User: The target is an LGFP repeat-containing protein from Amnibacterium flavum: MVSSTGIVQQFQGQTVFATSAGAVQLVDRGETGAAYSRVGAQTGVLGWPISAQSCGLRGNGCYQDFAGGSVHWSPTTGAHATSGAVRTLWGTTGWESGPLAYPKADAVTSGGVTTQEFQGGQIRVDAQGTATYLLR

The starting design is an 87-residue minibinder: NAGERIGAGAAALNEEEANVEMTGPMNIEDTKEFIRNLKKKLRKLERELKFERDPFKRLYLKNLIKAIKILIKFLKRQLKKLEEAAQ

Folding the sequences together gives this model.
Amino acid sequence: MVSSTGIVQQFQGQTVFATSAGAVQLVDRGETGAAYSRVGAQTGVLGWPISAQSCGLRGNGCYQDFAGGSVHWSPTTGAHATSGAVRTLWGTTGWESGPLAYPKADAVTSGGVTTQEFQGGQIRVDAQGTATYLLR
Amino acid sequence: NAGERIGAGAAALNEEEANVEMTGPMNIEDTKEFIRNLKKKLRKLERELKFERDPFKRLYLKNLIKAIKILIKFLKRQLKKLEEAAQ
Repeated sequence: MVSSTGIVQQFQGQTVFATSAGAVQLVDRGETGAAYSRVGAQTGVLGWPISAQSCGLRGNGCYQDFAGGSVHWSPTTGAHATSGAVRTLWGTTGWESGPLAYPKADAVTSGGVTTQEFQGGQIRVDAQGTATYLLR
Repeated sequence: NAGERIGAGAAALNEEEANVEMTGPMNIEDTKEFIRNLKKKLRKLERELKFERDPFKRLYLKNLIKAIKILIKFLKRQLKKLEEAAQ
């Protein structure tokens, strides 16, 4: 369910997402908001935000959770969404605290293969849905 | 933890300039329920703000509370239009 009944209201610095059930979250319109928009915002792969942004991660990073994934930001990488098998595998490696660290680019899908670059390497999901990673 | 990040746009929350976007049509009963749920959330957040000491979290709560009040006002106007159209 990518979209539900609700209201999306933009303000100068933040966007408010409110569902009819009363879940309300803010998404900053800076780098995190831009990353969210690049993957389709509330109608895209991430769906609606489900948490506030949390900071204090390794290297002064932040993240925000959405129904279908998350957006992670750091001062050196900017903000990038992760979802699906890429995010699942990244989580098993320890998220930003693991050897891959933060995502540094958006996922790219070509010919049924999805790749995403991280500070410490790459995650690849092949056409059969098998996720692997390579450390550099 | 005080790790939440709040954008500078909090000062610009203005109901009249809002780019409000509803996702799908709502009947009278759905609109009433939406308002009730937002009022319930508003009361919870106002209680949280009473006891929150962290300036960063207080700002986040204040922005969220302000946004919800604007949404409730918007929904009340929509409800009035729906009720008038039903006559």

Where do they meet?

Model: A short binder strand pairs with the target strand around Gly6 and Val8. Two binder helices cover a largely nonpolar patch that includes target Ile7, Phe11, Val16 and Val24, with polar Gln9 among them. The binder's opening loop reaches toward target Cys55. Every structure and binding outcome here comes from computation rather than measurement.

User: What does the first round, binder glycine 9 to histidine, do?

Model: Predicted binding is about the same, so the starting design remains the reference. Glycine in this loop only grazes target Gly13, and histidine finds no lasting partner.

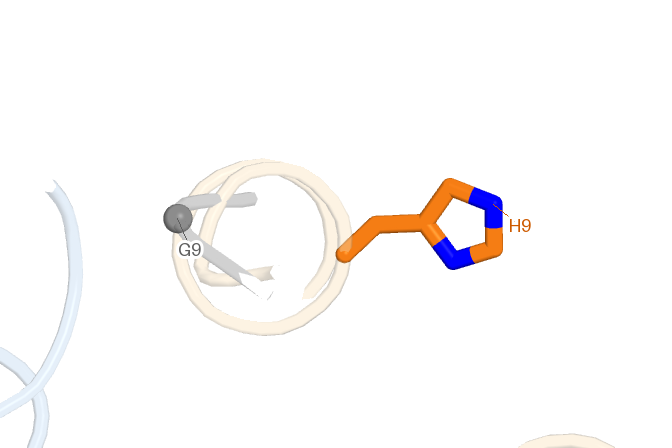
Glycine 9 to histidine, with old in gray and new in orange; target residues, blue in close-ups, are too distant to appear here. The close-ups each come from a single predicted structure, whose polar contacts are dashed; the discussion ignores those that don't recur across predictions.

User: And asparagine 37 to histidine, in the binder's first helix?

Model: It comes out behind in the prediction. Asparagine hydrogen-bonds to the backbone of target Ser20 and rests against Ala21. The variant cannot be placed reliably, perhaps because a ring cannot reproduce that small amide's fit.

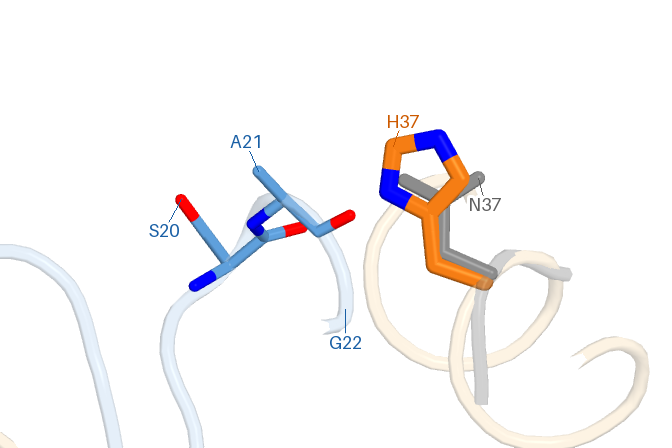
Asparagine 37 to histidine, beside target Ser20, Ala21 and Gly22.

User: What about leucine 75 to phenylalanine, in the second helix?

Model: It is predicted to bind far worse. Leucine lies against target Ile7, while phenylalanine leaves the binding arrangement uncertain. Both are hydrophobic, so size or shape is the likely problem.

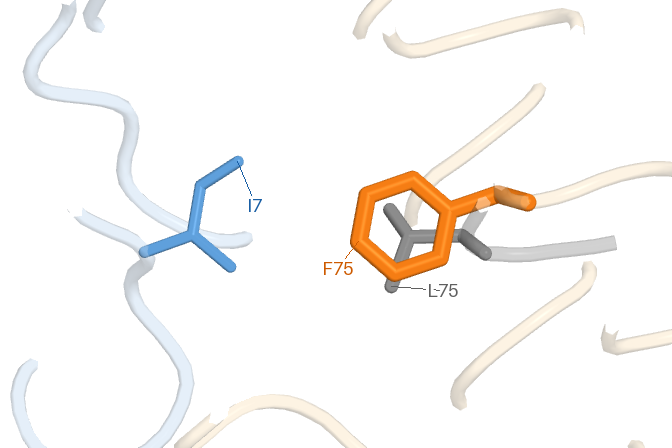
Leucine 75 to phenylalanine, beside target Ile7.

User: How does glutamate 4 to proline fare?

Model: It comes out level in the prediction. Glutamate brushes target Gln53 and Cys55, and proline only Cys55, suggesting that this loop position contributes little.

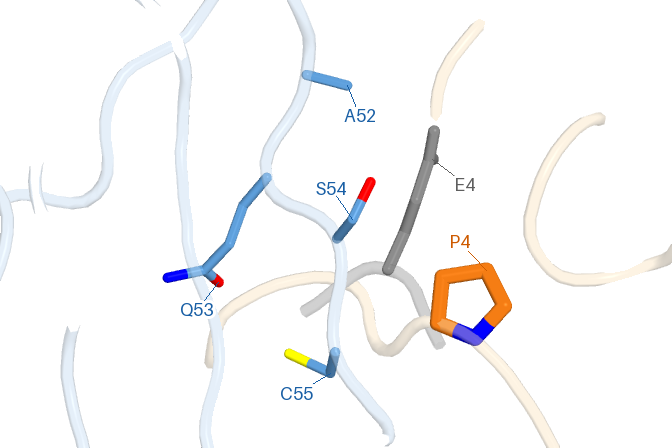
Glutamate 4 to proline, near target Ala52 through Cys55.

User: And its neighbour, glycine 3 to tyrosine?

Model: Predicted binding hardly changes, and the reference stays. Faint loop contact shifts from target Ser54 and Cys55 to Cys55 and Gly56. Binder Thr23 also settles against target Gly6, without evident benefit.

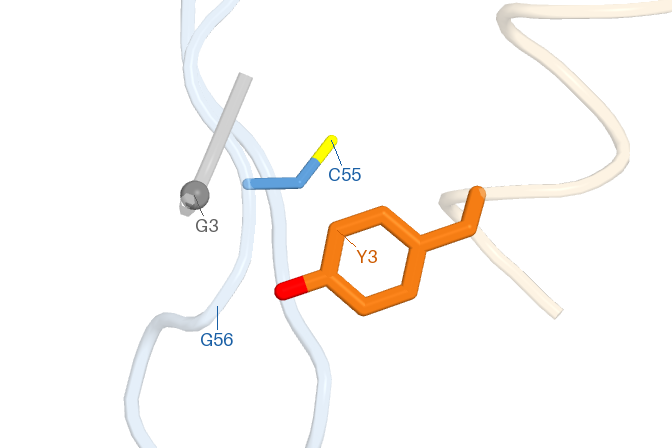
Glycine 3 to tyrosine, near target Cys55 and Gly56.

User: What happens with leucine 71 to alanine, in the second helix?

Model: The edit is predicted to improve binding and enters the reference. Leucine presses on target Ile7 and Gln9, which alanine scarcely reaches. The backbone of binder Ala67 gains a hydrogen bond to target Gln9, although binder Phe34 loses contact with target Ala18. The smaller side chain may give Gln9 room to approach the helix.

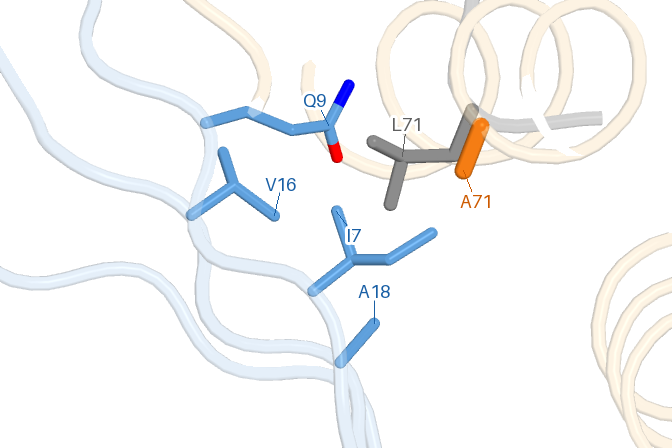
Leucine 71 to alanine, among target Ile7, Gln9, Val16 and Ala18.

User: What about glutamate 17 to methionine?

Model: It underperforms badly in silico. This loop glutamate only skims target Gln10, Phe11 and Gln12, yet the variant has no dependable placement. Such light contacts do not explain the loss.

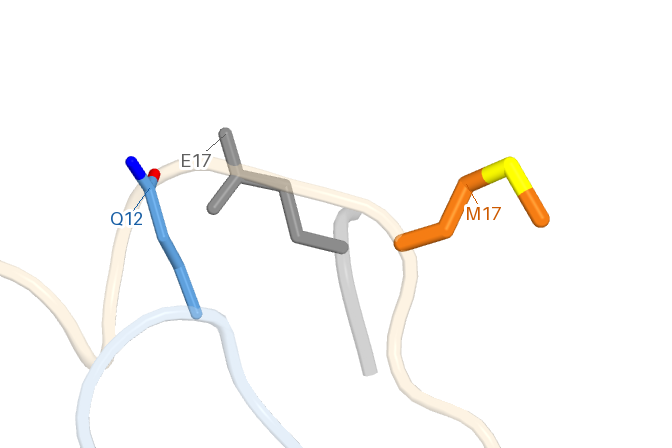
Glutamate 17 to methionine, near target Gln12.

User: And glutamate 17 to leucine?

Model: It also falls far behind in the prediction, again without a reliable placement. Both replacements are hydrophobic, so this position may need a charged or polar side chain. Glutamate stays.

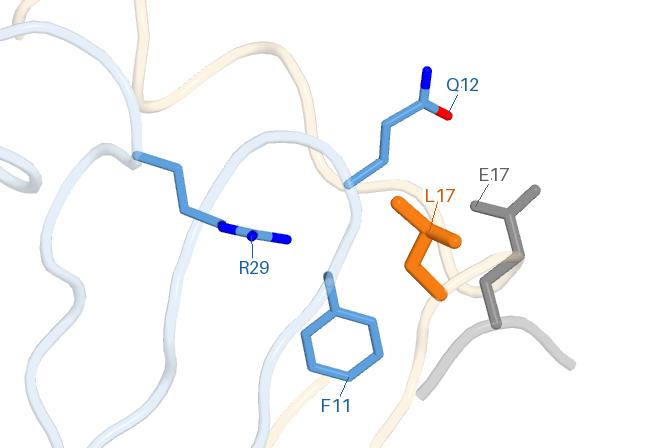
Glutamate 17 to leucine, near target Phe11, Gln12 and Arg29.

User: What does asparagine 19 to glutamine do in the binder's strand?

Model: It roughly matches the reference in silico and is not kept. Either residue pairs with target Gln10 through backbone hydrogen bonding, which a slightly longer side chain need not disturb.

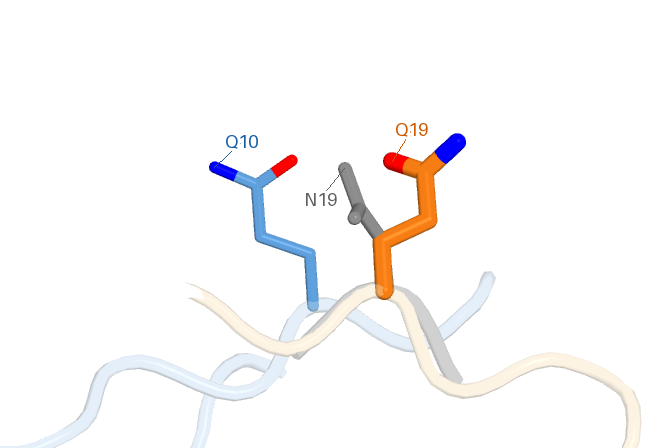
Asparagine 19 to glutamine, beside target Gln10.

User: How about alanine 71 to valine?

Model: It is predicted to impair binding, so alanine stays. Valine restores packing on target Ile7, binder Phe34 regains target Ala18, and binder Asn19 adds packing and a hydrogen bond with target Gln10. However, the bond from binder Ala67 to target Gln9 disappears. It is absent with leucine too, suggesting that room for Gln9 outweighs extra packing.

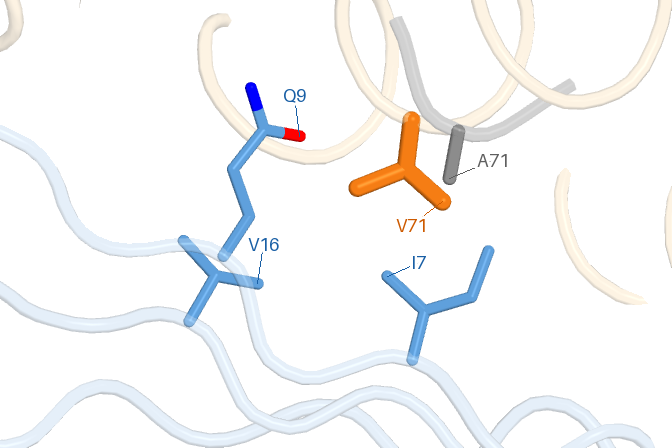
Alanine 71 to valine, among target Ile7, Gln9 and Val16.

User: And arginine 5 to glutamine, in the opening loop?

Model: The prediction is about even, leaving the reference unchanged. Packing on target Trp73 gives way to backbone pairing with target Cys55. Binder Asn1 meets target Tyr63, and binder Gly7 pairs with the backbone of target Gln53. The loop seems to trade one comparable arrangement for another.

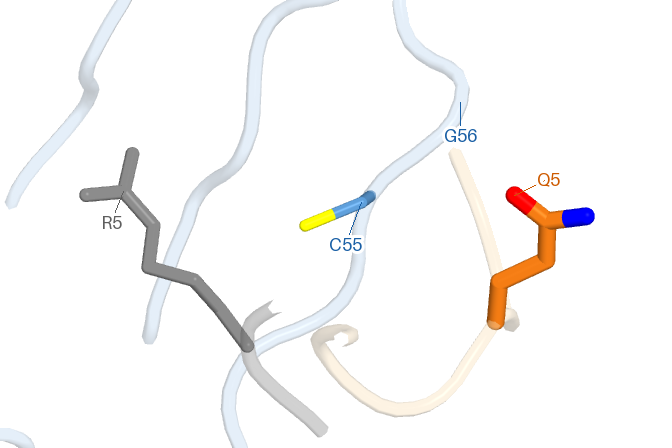
Arginine 5 to glutamine, near target Cys55 and Gly56.

User: What comes of leucine 64 to tyrosine, in the second helix?

Model: Predicted binding is much worse. Leucine sits against target Leu26, while tyrosine reaches both Val24 and Leu26. The contacts alone do not explain this, though a bulky ring with a hydroxyl may suit this nonpolar patch poorly.

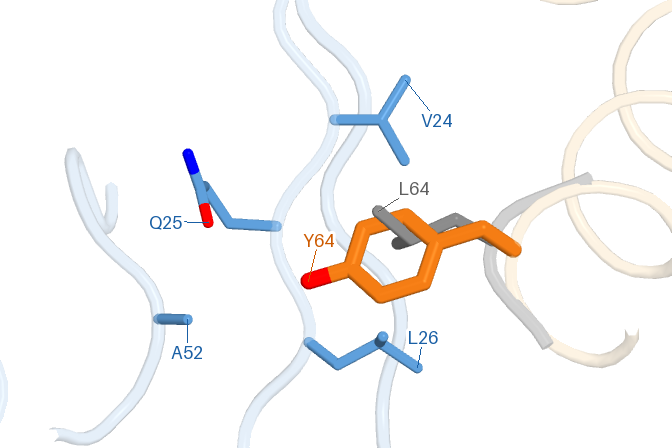
Leucine 64 to tyrosine, beside target Val24, Gln25, Leu26 and Ala52.

User: And alanine 8 to tyrosine?

Model: It outperforms the reference in silico and takes its place. Light loop contacts move from target Gly13, Gln14 and Asp28 to Leu26, Ala52 and Gln53, while binder Thr23 loses its packing on target Trp48. The ring may help seat the loop, but such glancing contacts leave the cause unclear.

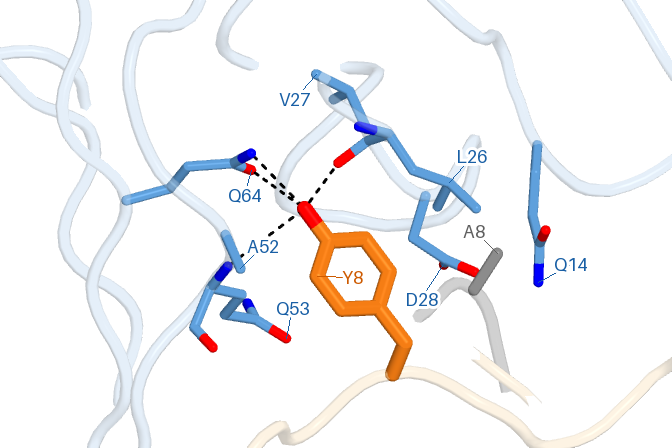
Alanine 8 to tyrosine, near target Gln14, Leu26, Asp28, Ala52 and Gln53.

User: What if a round combines leucine 13 to alanine with alanine 71 to leucine?

Model: The pair comes out far behind in the prediction. Shortening binder Leu13 removes loop packing on target Phe11 and Gln14, and binder Ala18 also loses Phe11. Binder Leu71 meets target Ile7, Gln9 and Val16, and the helices gain packing elsewhere, but binder Ala67 loses its bond to Gln9. Earlier rounds suggest that Leu71 accounts for some of the loss; the share from position 13 is not isolated.

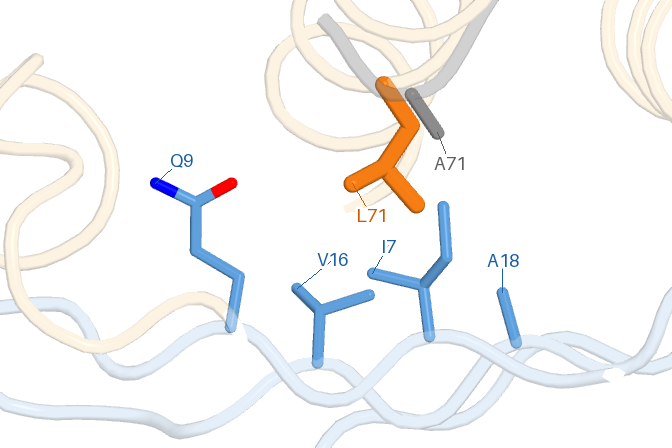
Alanine 71 to leucine, among target Ile7, Gln9, Val16 and Ala18.

User: And glutamate 21 to aspartate with phenylalanine 34 to tyrosine?

Model: Together they are predicted to impair binding severely, with no trustworthy placement. In the reference, binder Glu21 pairs with the backbone of target Val8, and binder Phe34 nestles against target Gly6, Ile7, Thr19 and Ser20. Aspartate generally suits strands less well, and tyrosine might bury a hydroxyl, so either edit or both could be responsible.

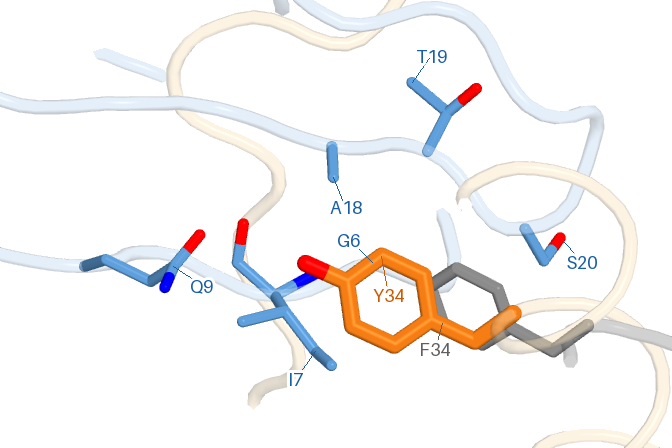
Phenylalanine 34 to tyrosine, near target Gly6, Ile7, Thr19 and Ser20.

User: What about asparagine 37 to phenylalanine?

Model: It underperforms by a wide margin in silico, and its placement is uncertain. Phenylalanine cannot supply asparagine's hydrogen bond to the backbone of target Ser20. Together with the histidine round, this suggests that rings fit poorly beside target Ala21.

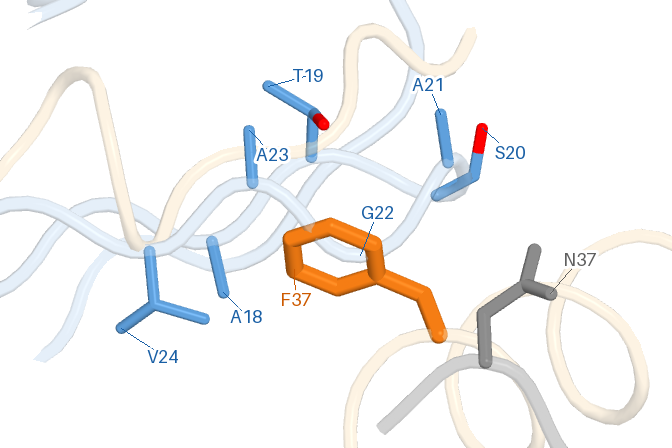
Asparagine 37 to phenylalanine, near target Ala18 through Val24.

User: How do glutamate 15 to proline and threonine 23 to valine fare together?

Model: They come out ahead in the prediction, and both join the reference. In the binder's strand, valine gives up threonine's side-chain hydrogen bonds to target Ser4 and Gly6, keeps backbone pairing with Gly6, and gains nonpolar contact with target Val8 and Trp48. Proline grazes target Phe11, where glutamate has no stable partner, and may stiffen the loop. Neither edit can be credited alone.

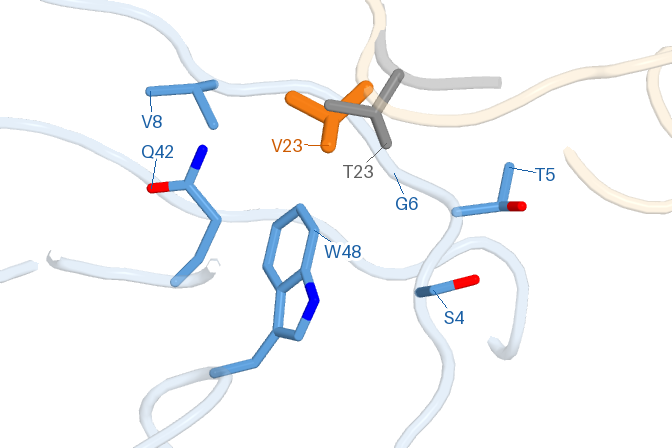
Threonine 23 to valine, near target Ser4, Gly6, Val8 and Trp48.

User: And leucine 61 to isoleucine?

Model: Predicted binding is essentially unchanged, so leucine stays. Neither side chain engages the target steadily from this position in the second helix.

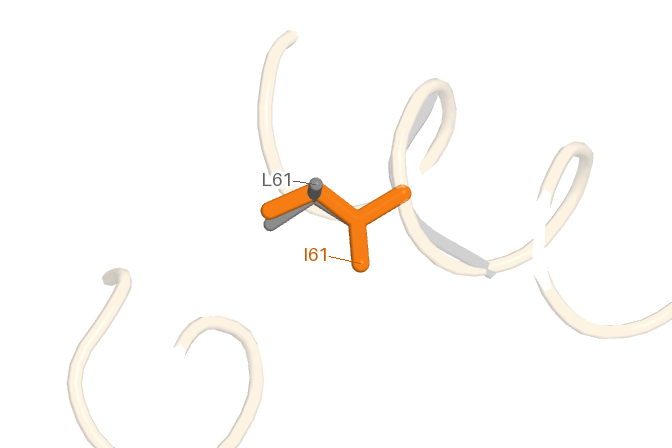
Leucine 61 to isoleucine, with no target residue near enough to show.

User: Which design is best overall?

Model: The one carrying leucine 71 to alanine, alanine 8 to tyrosine, glutamate 15 to proline and threonine 23 to valine. It is predicted to bind far better than the start, with a confidently modelled interface: NAGERIGYGAAALNPEEANVEMVGPMNIEDTKEFIRNLKKKLRKLERELKFERDPFKRLYLKNLIKAIKIAIKFLKRQLKKLEEAAQ

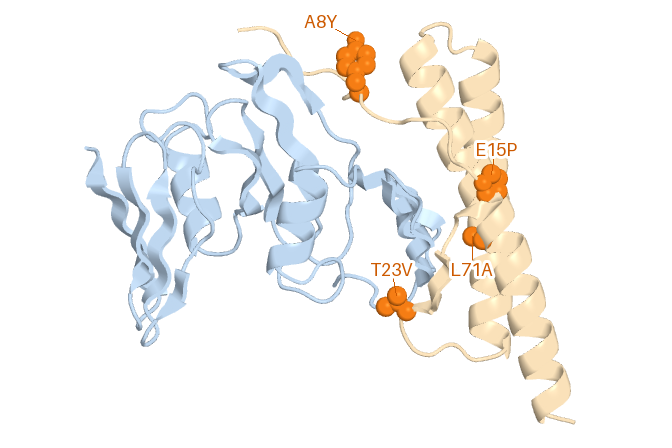
The final complex, with the target pale blue, the binder pale orange and the changed side chains as orange spheres.

User: What does this target want from a binder?

Model: The predictions favor a binder strand whose positions 19, 21 and 23 pair with the backbone of target Gln10, Val8 and Gly6. Beside it sits a hydrophobic face, with binder Phe34, Phe74 and Leu75 around target Ile7, and binder Leu13 and Ile70 on target Phe11.

On the binder, they favor small alanine at 71, apparently leaving room for target Gln9, asparagine at 37 for the backbone of target Ser20, and tyrosine at 8. Valine at 23 and proline at 15 are favored as a pair.

They disfavor the aromatic replacements tried at 37, 64 and 75, hydrophobic replacements for Glu17, larger side chains at 71, and Asp21 combined with Tyr34. Additional contacts alone do not ensure better predicted binding.